The antibody Fv discussed here covers a mostly helical patch on a DUF2087 domain-containing protein, along with a neighbouring loop and some strand residues. This surface mixes charged and polar side chains with several leucines.

Target sequence: MAPSDPGGLHWRRVLATLGNSHARTAYAQILLGAGLPELLPGVKEQQRSRALAALLASGLVEQRTPGGLVASETVFRELLAQQPRQPQTGPDRFLRLGRIVNYPANRAERRRLLERIAGEIAAPGEQLTEQQVNERLLDYADDVVLLRRYLVDFGLLQRTRSGSSYCLPPD

Starting Fv: VH: EVQLVQSGAEVKKPGASVKVSCKASGYTFTNSDMHWVRQAPGQGLEWMGRIDPDDGNTNYAQKFQGRVTMTRDTSISTAYMELSRLRSDDTAVYYCARFFGRYWGQGTLVTVSS VL: QSVLTQPPSVSEAPRQRVTISCSGSSSNFGYYLVHWYQQLPGKAPKLLIYYNFFRAAGVSDRFSGSKSGTSASLAISGLQSEDEADYYCAADDFILFTSVFGGGTKLTVL

The predicted pose of the binder on its target:
């Protein structure tokens, strides 16, 4: 039995089972301690039988004793272990809900993050006061002075000679 | 008491069709699937298909797809199985059954001989 | 198309225990539910065990079912001469609404 099969069809069967309203209701009843005679009162025998069959076949429900039903304590943990998280790439890995969590130590990665931010806060040709720049940078960081300084130091935002306005560099 | 009473034995020639009936009593006919299972002489049980009597929906074993038709008449609580293009190896006892219940019909012998 | 394999025959002495196996060839067998039937000569089959391990009403507690991996088993304890019969497993695919029977096992009580 190769582990190369464990993630795809099995988790789909769990989701398909819980997508059925009778199976989902029966699962909740079993979680609360119901036995077989108490499942899905008033539901047709075929539909009750199919709901229980789906719960048993998916691994959501097990027999622990003769005639006893219990919800699996491990099925969700086992499914999660089969499908490790895929790591994020690019600037998004330094952002949470659109705000910087940390600045990359690598200069090229830091530049890509800053390039994105510069392009989001200003349009080509737009002239901004320092207050306007700070207000727009608040969406990205608590320390707007540091972020603005990075943008200028990386050449991604130009400050005029008087210091009264900012713009994106030409090109 | 629950009963499933099937039609009587049939003798058919190759190429003909047979239709076996199964009359249910003692329960609500539309609450339970009806299955058809056959058994050739000296052989094991072979599932043919099922019908949901409530809506008439069917599923057939692949071996019988295209030759079997399962129907029902809810007004008389009766299920039917029709097998067409009969061959000598279709000679068997044909049962109706509530597959998850406790009840089988008495069986209907269908003999196919030239 | 699923295939269920049963031994063609088993035998055991009275008052002993016997186990009848039912093995699936499909990797999906773990997701099927297994039923067991007894068939006496000349009679229609009788349901013993459904959904792997539930006994049907009126069936003696000498009969029990179990399932693991690609195999299911019917166990009969305290064998009696009236237990001589053919025994069939069946498996249901609840997604496709199809079923298949095993080839059957003849039980002899010596």
């Amino acid at each position: 039995m190769a582990p190369s099969d464990p993630g795809g069809l099995h988790w789909r069967r769990v989701l398909a089972t819980l997508g059925n309203s009778h199976a989902r209701t029966a699962y909740a009843q079993i979680l609360l301690g119901a036995g077989l005679p108490e499942l899905l009162p008033g539901v047709k025998e075929q539909q009750r039988s199919r709901a229980l069959a789906a719960l048993l076949a998916s691994g959501l429900v097990e027999q622990r004793t003769p005639g006893g039903l219990v919800a699996s304590e491990t099925v969700f943990r086992e499914l999660l272990a089969q499908q490790p998280r895929q790591p994020q790439t690019g600037p998004d890995r330094f952002l949470r809900l659109g705000r910087i969590v940390n600045y990359p130590a690598n200069r090229a990665e830091r530049r890509r993050l800053l390039e994105r931010i510069a392009g989001e806060i200003a349009a080509p040709g737009e002239q901004l006061t320092e207050q306007q720049v700070n207000e727009r940078l608040l969406d990205y960081a608590d320390d707007v002075v540091l972020l603005r300084r990075y943008l200028v130091d990386f050449g991604l935002l130009q400050r005029t000679r008087s210091g009264s306005s900012y713009c994106l560099p030409p090109d | 008491e629950v009963q499933l009473v099937q039609s009587g034995a049939e003798v058919k020639k190759p190429g003909a069709s047979v239709k076996v009936s199964c009359k249910a009593s003692g329960y609500t006919f539309t609450n339970s699937d009806m299955h058809w299972v056959r058994q050739a002489p000296g052989q094991g049980l072979e599932w043919m298909g099922r019908i949901d009597p409530d809506d008439g929906n069917t599923n057939y074993a692949q071996k019988f797809q295209g030759r079997v038709t399962m129907t029902r008449d809810t007004s008389i609580s009766t299920a039917y199985m029709e097998l067409s293009r009969l061959r000598s190896d279709d000679t068997a006892v044909y049962y109706c059954a509530r597959f998850f219940g406790r009840y089988w019909g008495q069986g209907t012998l269908v003999t196919v001989s030239s | 198309q699923s295939v269920l394999t049963q031994p063609p025959s088993v035998s055991e002495a009275p008052r002993q225990r016997v186990t009848i196996s039912c093995s699936g060839s499909s990797s999906n067998f773990g997701y099927y539910l297994v039923h067991w039937y007894q068939q006496l000569p000349g009679k229609a089959p009788k349901l013993l065990i459904y959904y792997n391990f539930f006994r049907a009403a009126g069936v003696s507690d000498r009969f029990s079912g179990s399932k693991s991996g690609t195999s299911a088993s019917l166990a009969i304890s305290g064998l009696q001469s009236e237990d001589e019969a053919d025994y069939y497993c069946a498996a249901d695919d609840f997604i496709l609404f199809t079923s298949v029977f095993g080839g059957g096992t003849k039980l002899t009580v010596l």

All structures and outcomes below are computed, so any shift in binding is a prediction rather than a measurement. Binder residues are marked HC (heavy chain) or LC (light chain), and unmarked residues are the target's. Numbering is sequential along each chain.

## Mutant 1: HC D54R

This change reverses a charge in CDR-H2. The starting design has no reliable pose, so the aspartate's contacts are unknown. The mutant ranks lower and is dropped. It also fails to dock convincingly, leaving no contacts to explain the result.

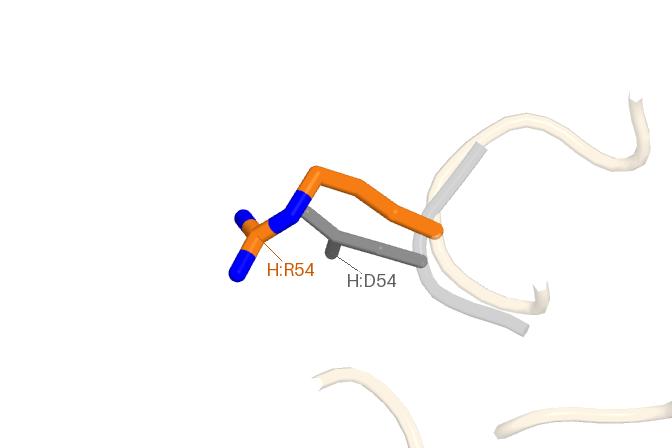
HC D54R, with the old binder laid onto the new pose and no target residue near enough to draw; close-ups show old side chains in gray, new ones in orange and target residues in blue. Only one of the repeated predictions is pictured each time, with dashes for its possible hydrogen bonds; the description keeps to bonds found in a majority of the models.

## Mutant 2: LC Y51I and LC F94W

A CDR-L2 tyrosine becomes isoleucine and a CDR-L3 phenylalanine becomes tryptophan, neither with known contacts. The pair is predicted to diminish binding, and the start remains the current lead. The pose is still uncertain, and neither change can be singled out.

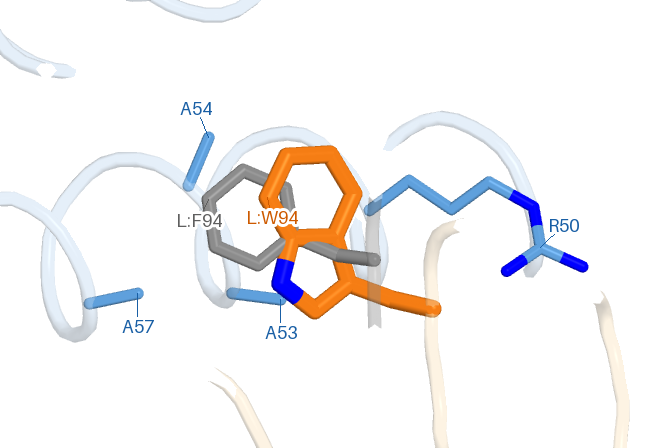
LC F94W with target R50, A53, A54 and A57.

## Mutant 3: LC F94W and LC I95T

The same tryptophan now comes with a smaller, more polar neighbour, again with no earlier contacts to go on. This ranks below the start, without a dependable pose. The bulky indole is a shared suspect, though it is not tested alone.

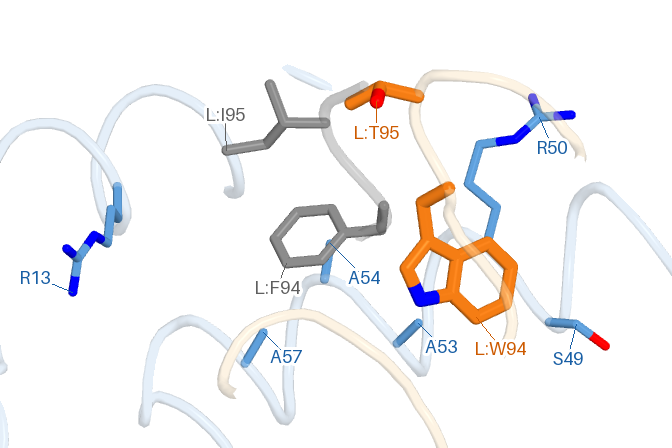
LC F94W and LC I95T with target R13, S49, R50, A53, A54 and A57.

## Mutant 4: HC N31K and LC F94Y

CDR-H1 gains a positive charge and the CDR-L3 ring gains a hydroxyl, at positions whose partners are still undefined. The modelled interface improves, making this the current lead.

A pose now emerges. HC K31 makes a backbone-to-backbone hydrogen bond with E45, while LC Y94 lies against R50, A53 and A54 and has a backbone hydrogen bond to R50. Either change could be responsible.

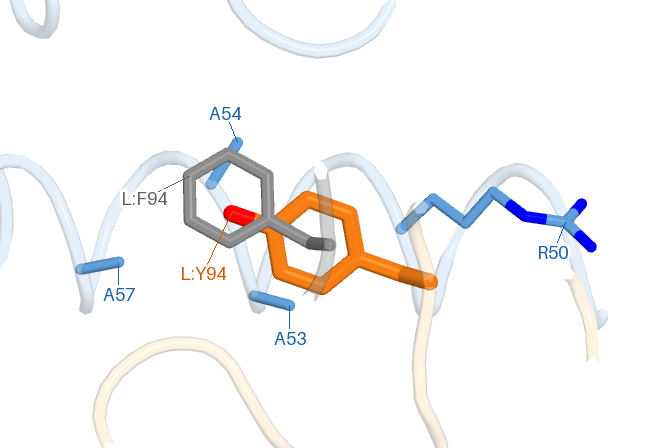
LC F94Y beside target R50, A53, A54 and A57.

## Mutant 5: HC F99Y and LC F97D

In the current lead, HC F99 in CDR-H3 rests on E45, and LC F97 in CDR-L3 rests on R50. Replacing them is predicted to boost binding, and both changes are kept.

HC Y99 spans E45, Q46 and S49 and hydrogen bonds to S49. LC D97 forms a hydrogen bond with Q46 and a salt bridge with R50. Both plausibly help by giving this polar helix face partners that phenylalanine cannot supply.

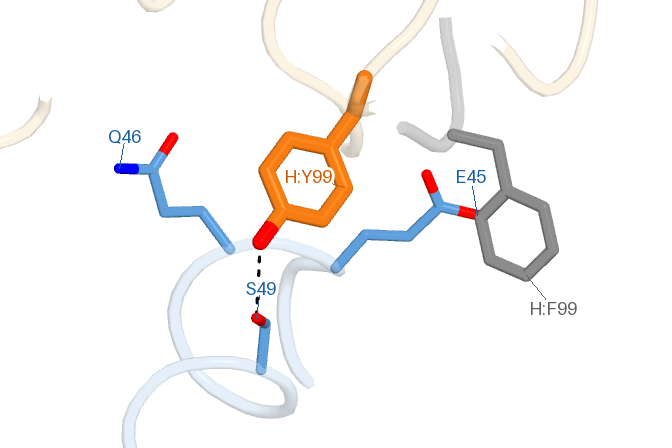
HC F99Y with target E45, Q46 and S49.

## Mutant 6: LC F54L and LC D97E

LC F54 in CDR-L2 covers L36, G67 and L69, while LC D97 holds Q46 and R50. With leucine and glutamate in their places, the modelled interface deteriorates, so the current lead stands.

LC E97 keeps both polar contacts, but LC L54 reaches only L36, and HC Y99 loses its hydrogen bond to S49. Reduced hydrophobic coverage, the lost bond or both may account for the drop.

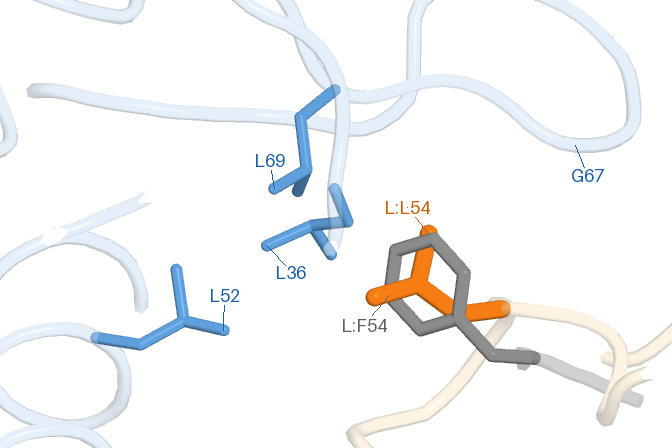
LC F54L with target L36, L52, G67 and L69.

## Mutant 7: HC T30I and LC Y31D

HC T30 only grazes K44. LC Y31 in CDR-L1 hydrogen bonds to R13 and leans on R13 and A57. The ranking hardly moves, and neither change is adopted.

HC I30 stays marginal, and LC D31 forms a salt bridge with R13. The charge pair may roughly offset the lost ring contacts.

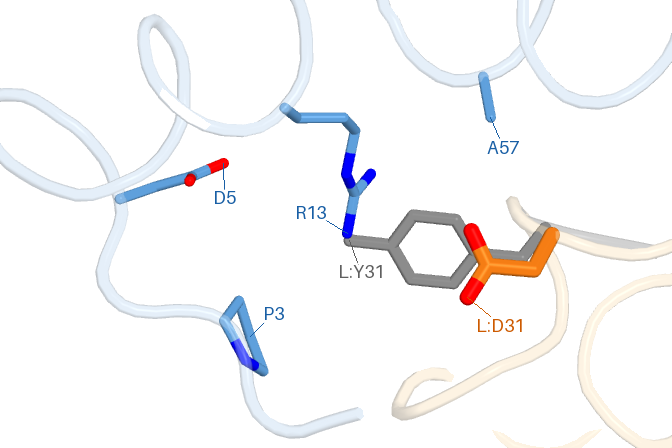
LC Y31D with target P3, D5, R13 and A57.

## Mutant 8: LC Y51S

LC Y51 in CDR-L2 sits against L36, S49 and L52. Cutting it down to serine is predicted to diminish binding sharply, and the mutant is discarded. No reliable pose survives, which suggests that the ring is an anchor and serine is too small to fill its place.

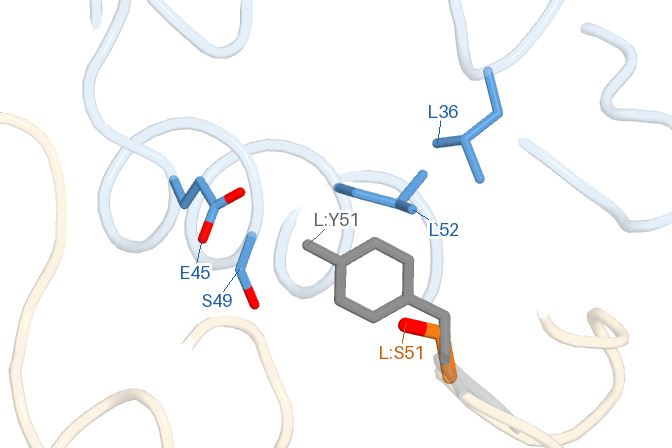
LC Y51S, laid onto the earlier design's pose, with target L36, E45, S49 and L52.

## Mutant 9: LC Y32M

LC Y32 in CDR-L1 has no consistent contact with the target. Methionine here ranks higher and joins the current lead. It makes no lasting contact either, so the interface does not explain the gain; an effect on loop shape is one possibility.

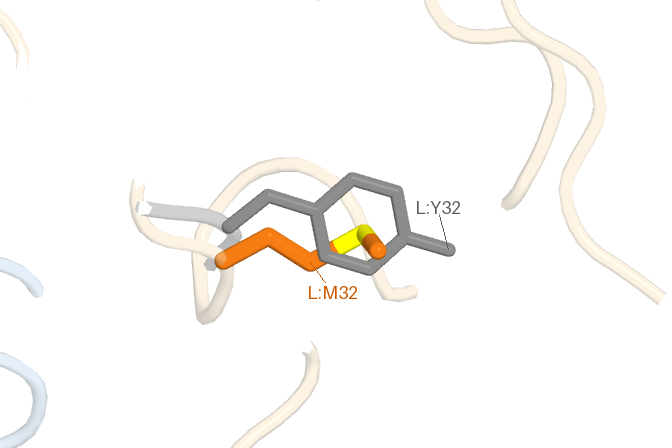
LC Y32M, with no target residue close enough to draw.

## Mutant 10: LC F53L and LC D97S

LC F53 in CDR-L2 lies across L56, Q63 and L69, and LC D97 still pairs with Q46 and R50. Shrinking both lowers the ranking, so neither change stays.

LC L53 retains only Q63, and LC S97 merely brushes its former partners. A new contact between LC F54 and Q63 apparently cannot make up for the lost packing and polar bonds.

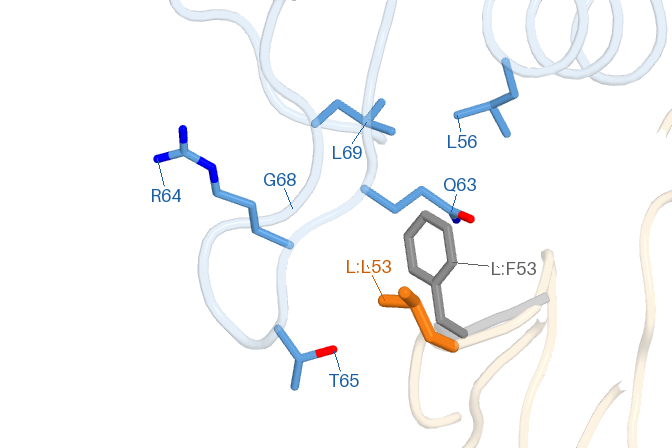
LC F53L with target L56, Q63, R64, T65, G68 and L69.

## Mutant 11: LC Y31D and LC Y94F

LC Y31 touches and hydrogen bonds to R13, while LC Y94 contacts S49, R50 and A53. The modelled interface improves with this pair, and both changes carry forward.

LC D31 makes the R13 salt bridge and touches A57. LC F94, the starting residue, keeps the tyrosine's packing and backbone hydrogen bond, so the hydroxyl looks dispensable. The aspartate brings no net gain in mutant 7, with a different partner change and background, so credit remains unclear.

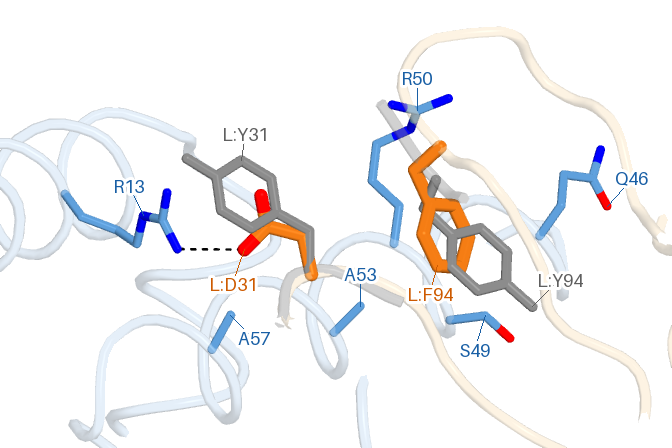
LC Y94F and LC Y31D with target R13, Q46, S49, R50, A53 and A57.

## Mutant 12: LC G30A and LC A56L

LC G30 just reaches A57, and LC A56 has no regular partner on the target. Predicted binding is essentially unchanged, as is the current lead. Neither larger side chain adds a contact, which probably explains the tie.

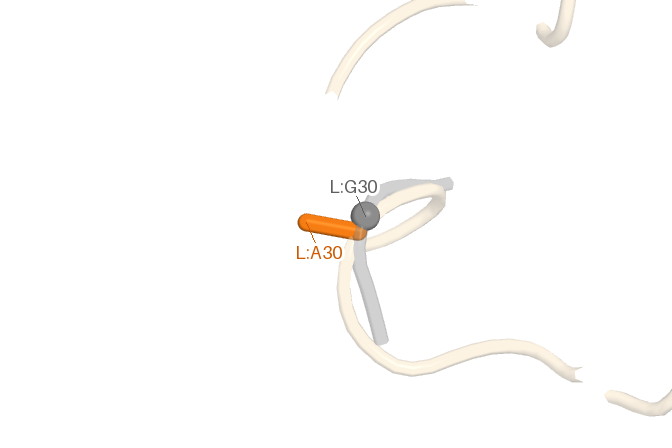
LC G30A, with no target residue within drawing distance.

## Mutant 13: HC S32Y and LC A56L

HC S32 in CDR-H1 hydrogen bonds to E45, whereas LC A56 is unengaged. The mutant ranks about level with the current lead and is not kept. HC Y32 trades the hydrogen bond for packing against E45, perhaps an even exchange, and LC L56 finds no partner.

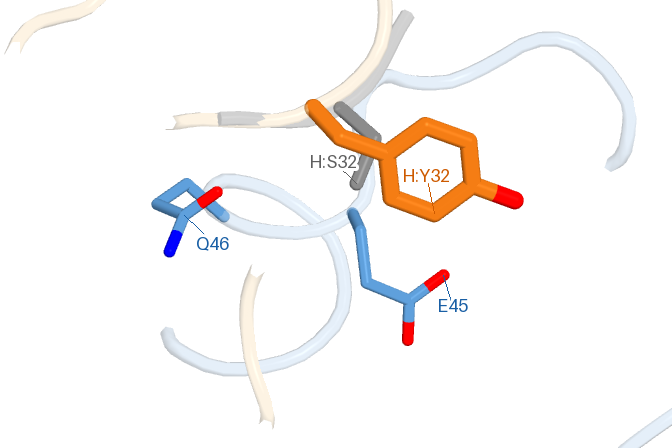
HC S32Y with target E45 and Q46.

## Mutant 14: HC S32T and LC F54R

HC S32 bonds to E45, and LC F54 covers L36, G67, G68 and L69. The modelled interface deteriorates severely, and the mutant is rejected.

The pose becomes unreliable. Putting a charged arginine on a leucine and glycine patch is the likelier cause, although the threonine cannot be ruled out.

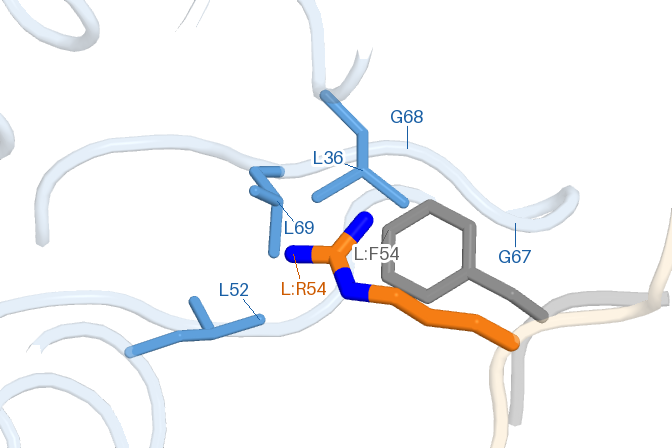
LC F54R, laid onto the earlier design's pose, with target L36, L52, G67, G68 and L69.

## Mutant 15: LC A56L and LC L96T

Neither original residue, one in CDR-L2 and one in CDR-L3, touches the target consistently. The prediction stays about the same, and the current lead is retained. The replacements are equally uninvolved, which fits the flat result.

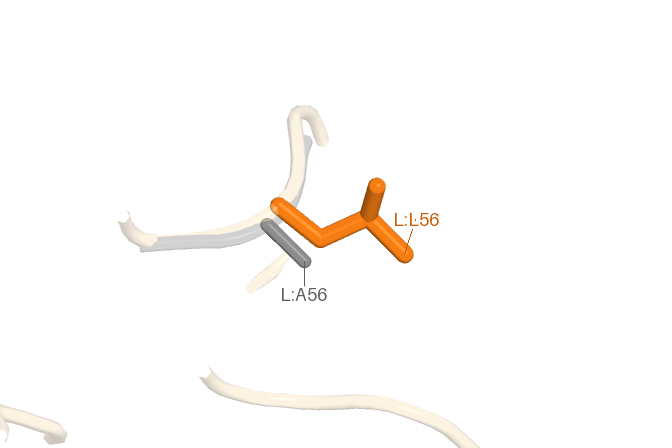
LC A56L, with no target residue near enough to show.

## Mutant 16: HC F100P and HC R102D

In CDR-H3, HC F100 rests against E45, while HC R102 has no stable target contact. Together the changes are predicted to boost binding, and both are kept.

HC P100 only skims E45 and HC D102 remains unengaged, but HC D52 in CDR-H2 gains a hydrogen bond to Q46. The benefit may be indirect, through loop shape or charge, and cannot be assigned to either change.

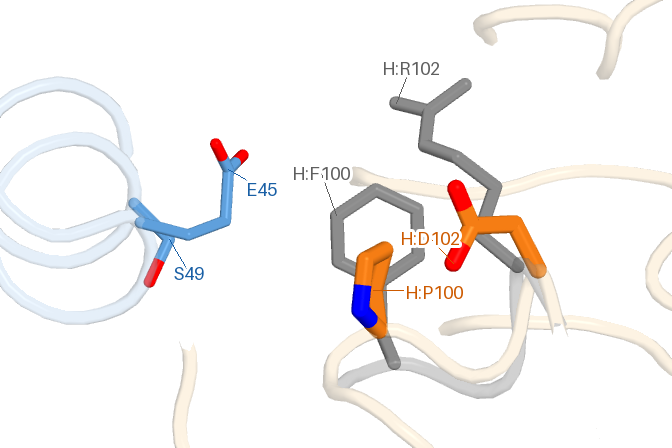
HC F100P and HC R102D with target E45 and S49.

## What the predictions favor

Mutant 16 is the best design overall, ranking far above the start with a confidently modelled interface. It carries HC N31K, HC F99Y, HC F100P, HC R102D, LC Y31D, LC Y32M and LC F97D.

Final Fv: VH: EVQLVQSGAEVKKPGASVKVSCKASGYTFTKSDMHWVRQAPGQGLEWMGRIDPDDGNTNYAQKFQGRVTMTRDTSISTAYMELSRLRSDDTAVYYCARYPGDYWGQGTLVTVSS VL: QSVLTQPPSVSEAPRQRVTISCSGSSSNFGDMLVHWYQQLPGKAPKLLIYYNFFRAAGVSDRFSGSKSGTSASLAISGLQSEDEADYYCAADDFILDTSVFGGGTKLTVL

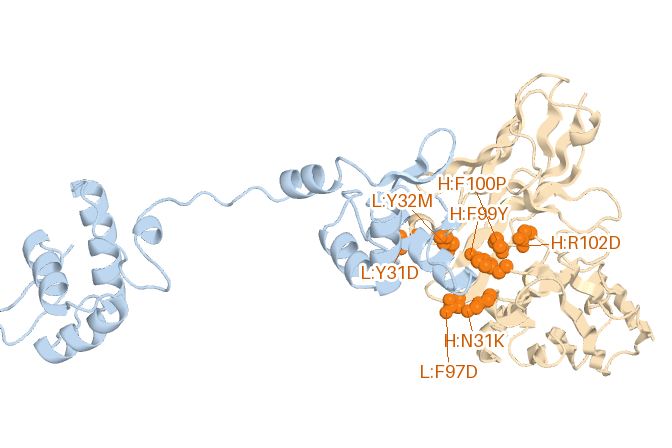
The final complex, with the target pale blue, the binder pale orange and side chains that differ from the start as orange spheres.

The predictions favor aromatic rings over the target's leucines, with LC Y51, LC F53 and LC F54 together covering L36, L52, L56 and L69. Against S49, R50 and A53, LC position 94 accepts phenylalanine or tyrosine.

Elsewhere they favor acids facing the target's basic residues: LC D97 at R50, HC D52 and HC D54 at K44, and, less decisively, LC D31 at R13. HC Y99 supplies a hydrogen bond to S49, HC D33 bonds to Q46, and HC K31 engages the backbones of G42 and E45.

The main thing to avoid is replacing the CDR-L2 aromatics with small or charged residues, most clearly at LC Y51. Reversing the charge of HC D54 also ranks lower. Leucine at LC 53 or LC 54, tryptophan at LC 94, and glutamate or serine at LC 97 are suspect, though each appears only in paired changes. Extra bulk at HC 30, LC 30 or LC 56 shows no predicted benefit in the pairs tried.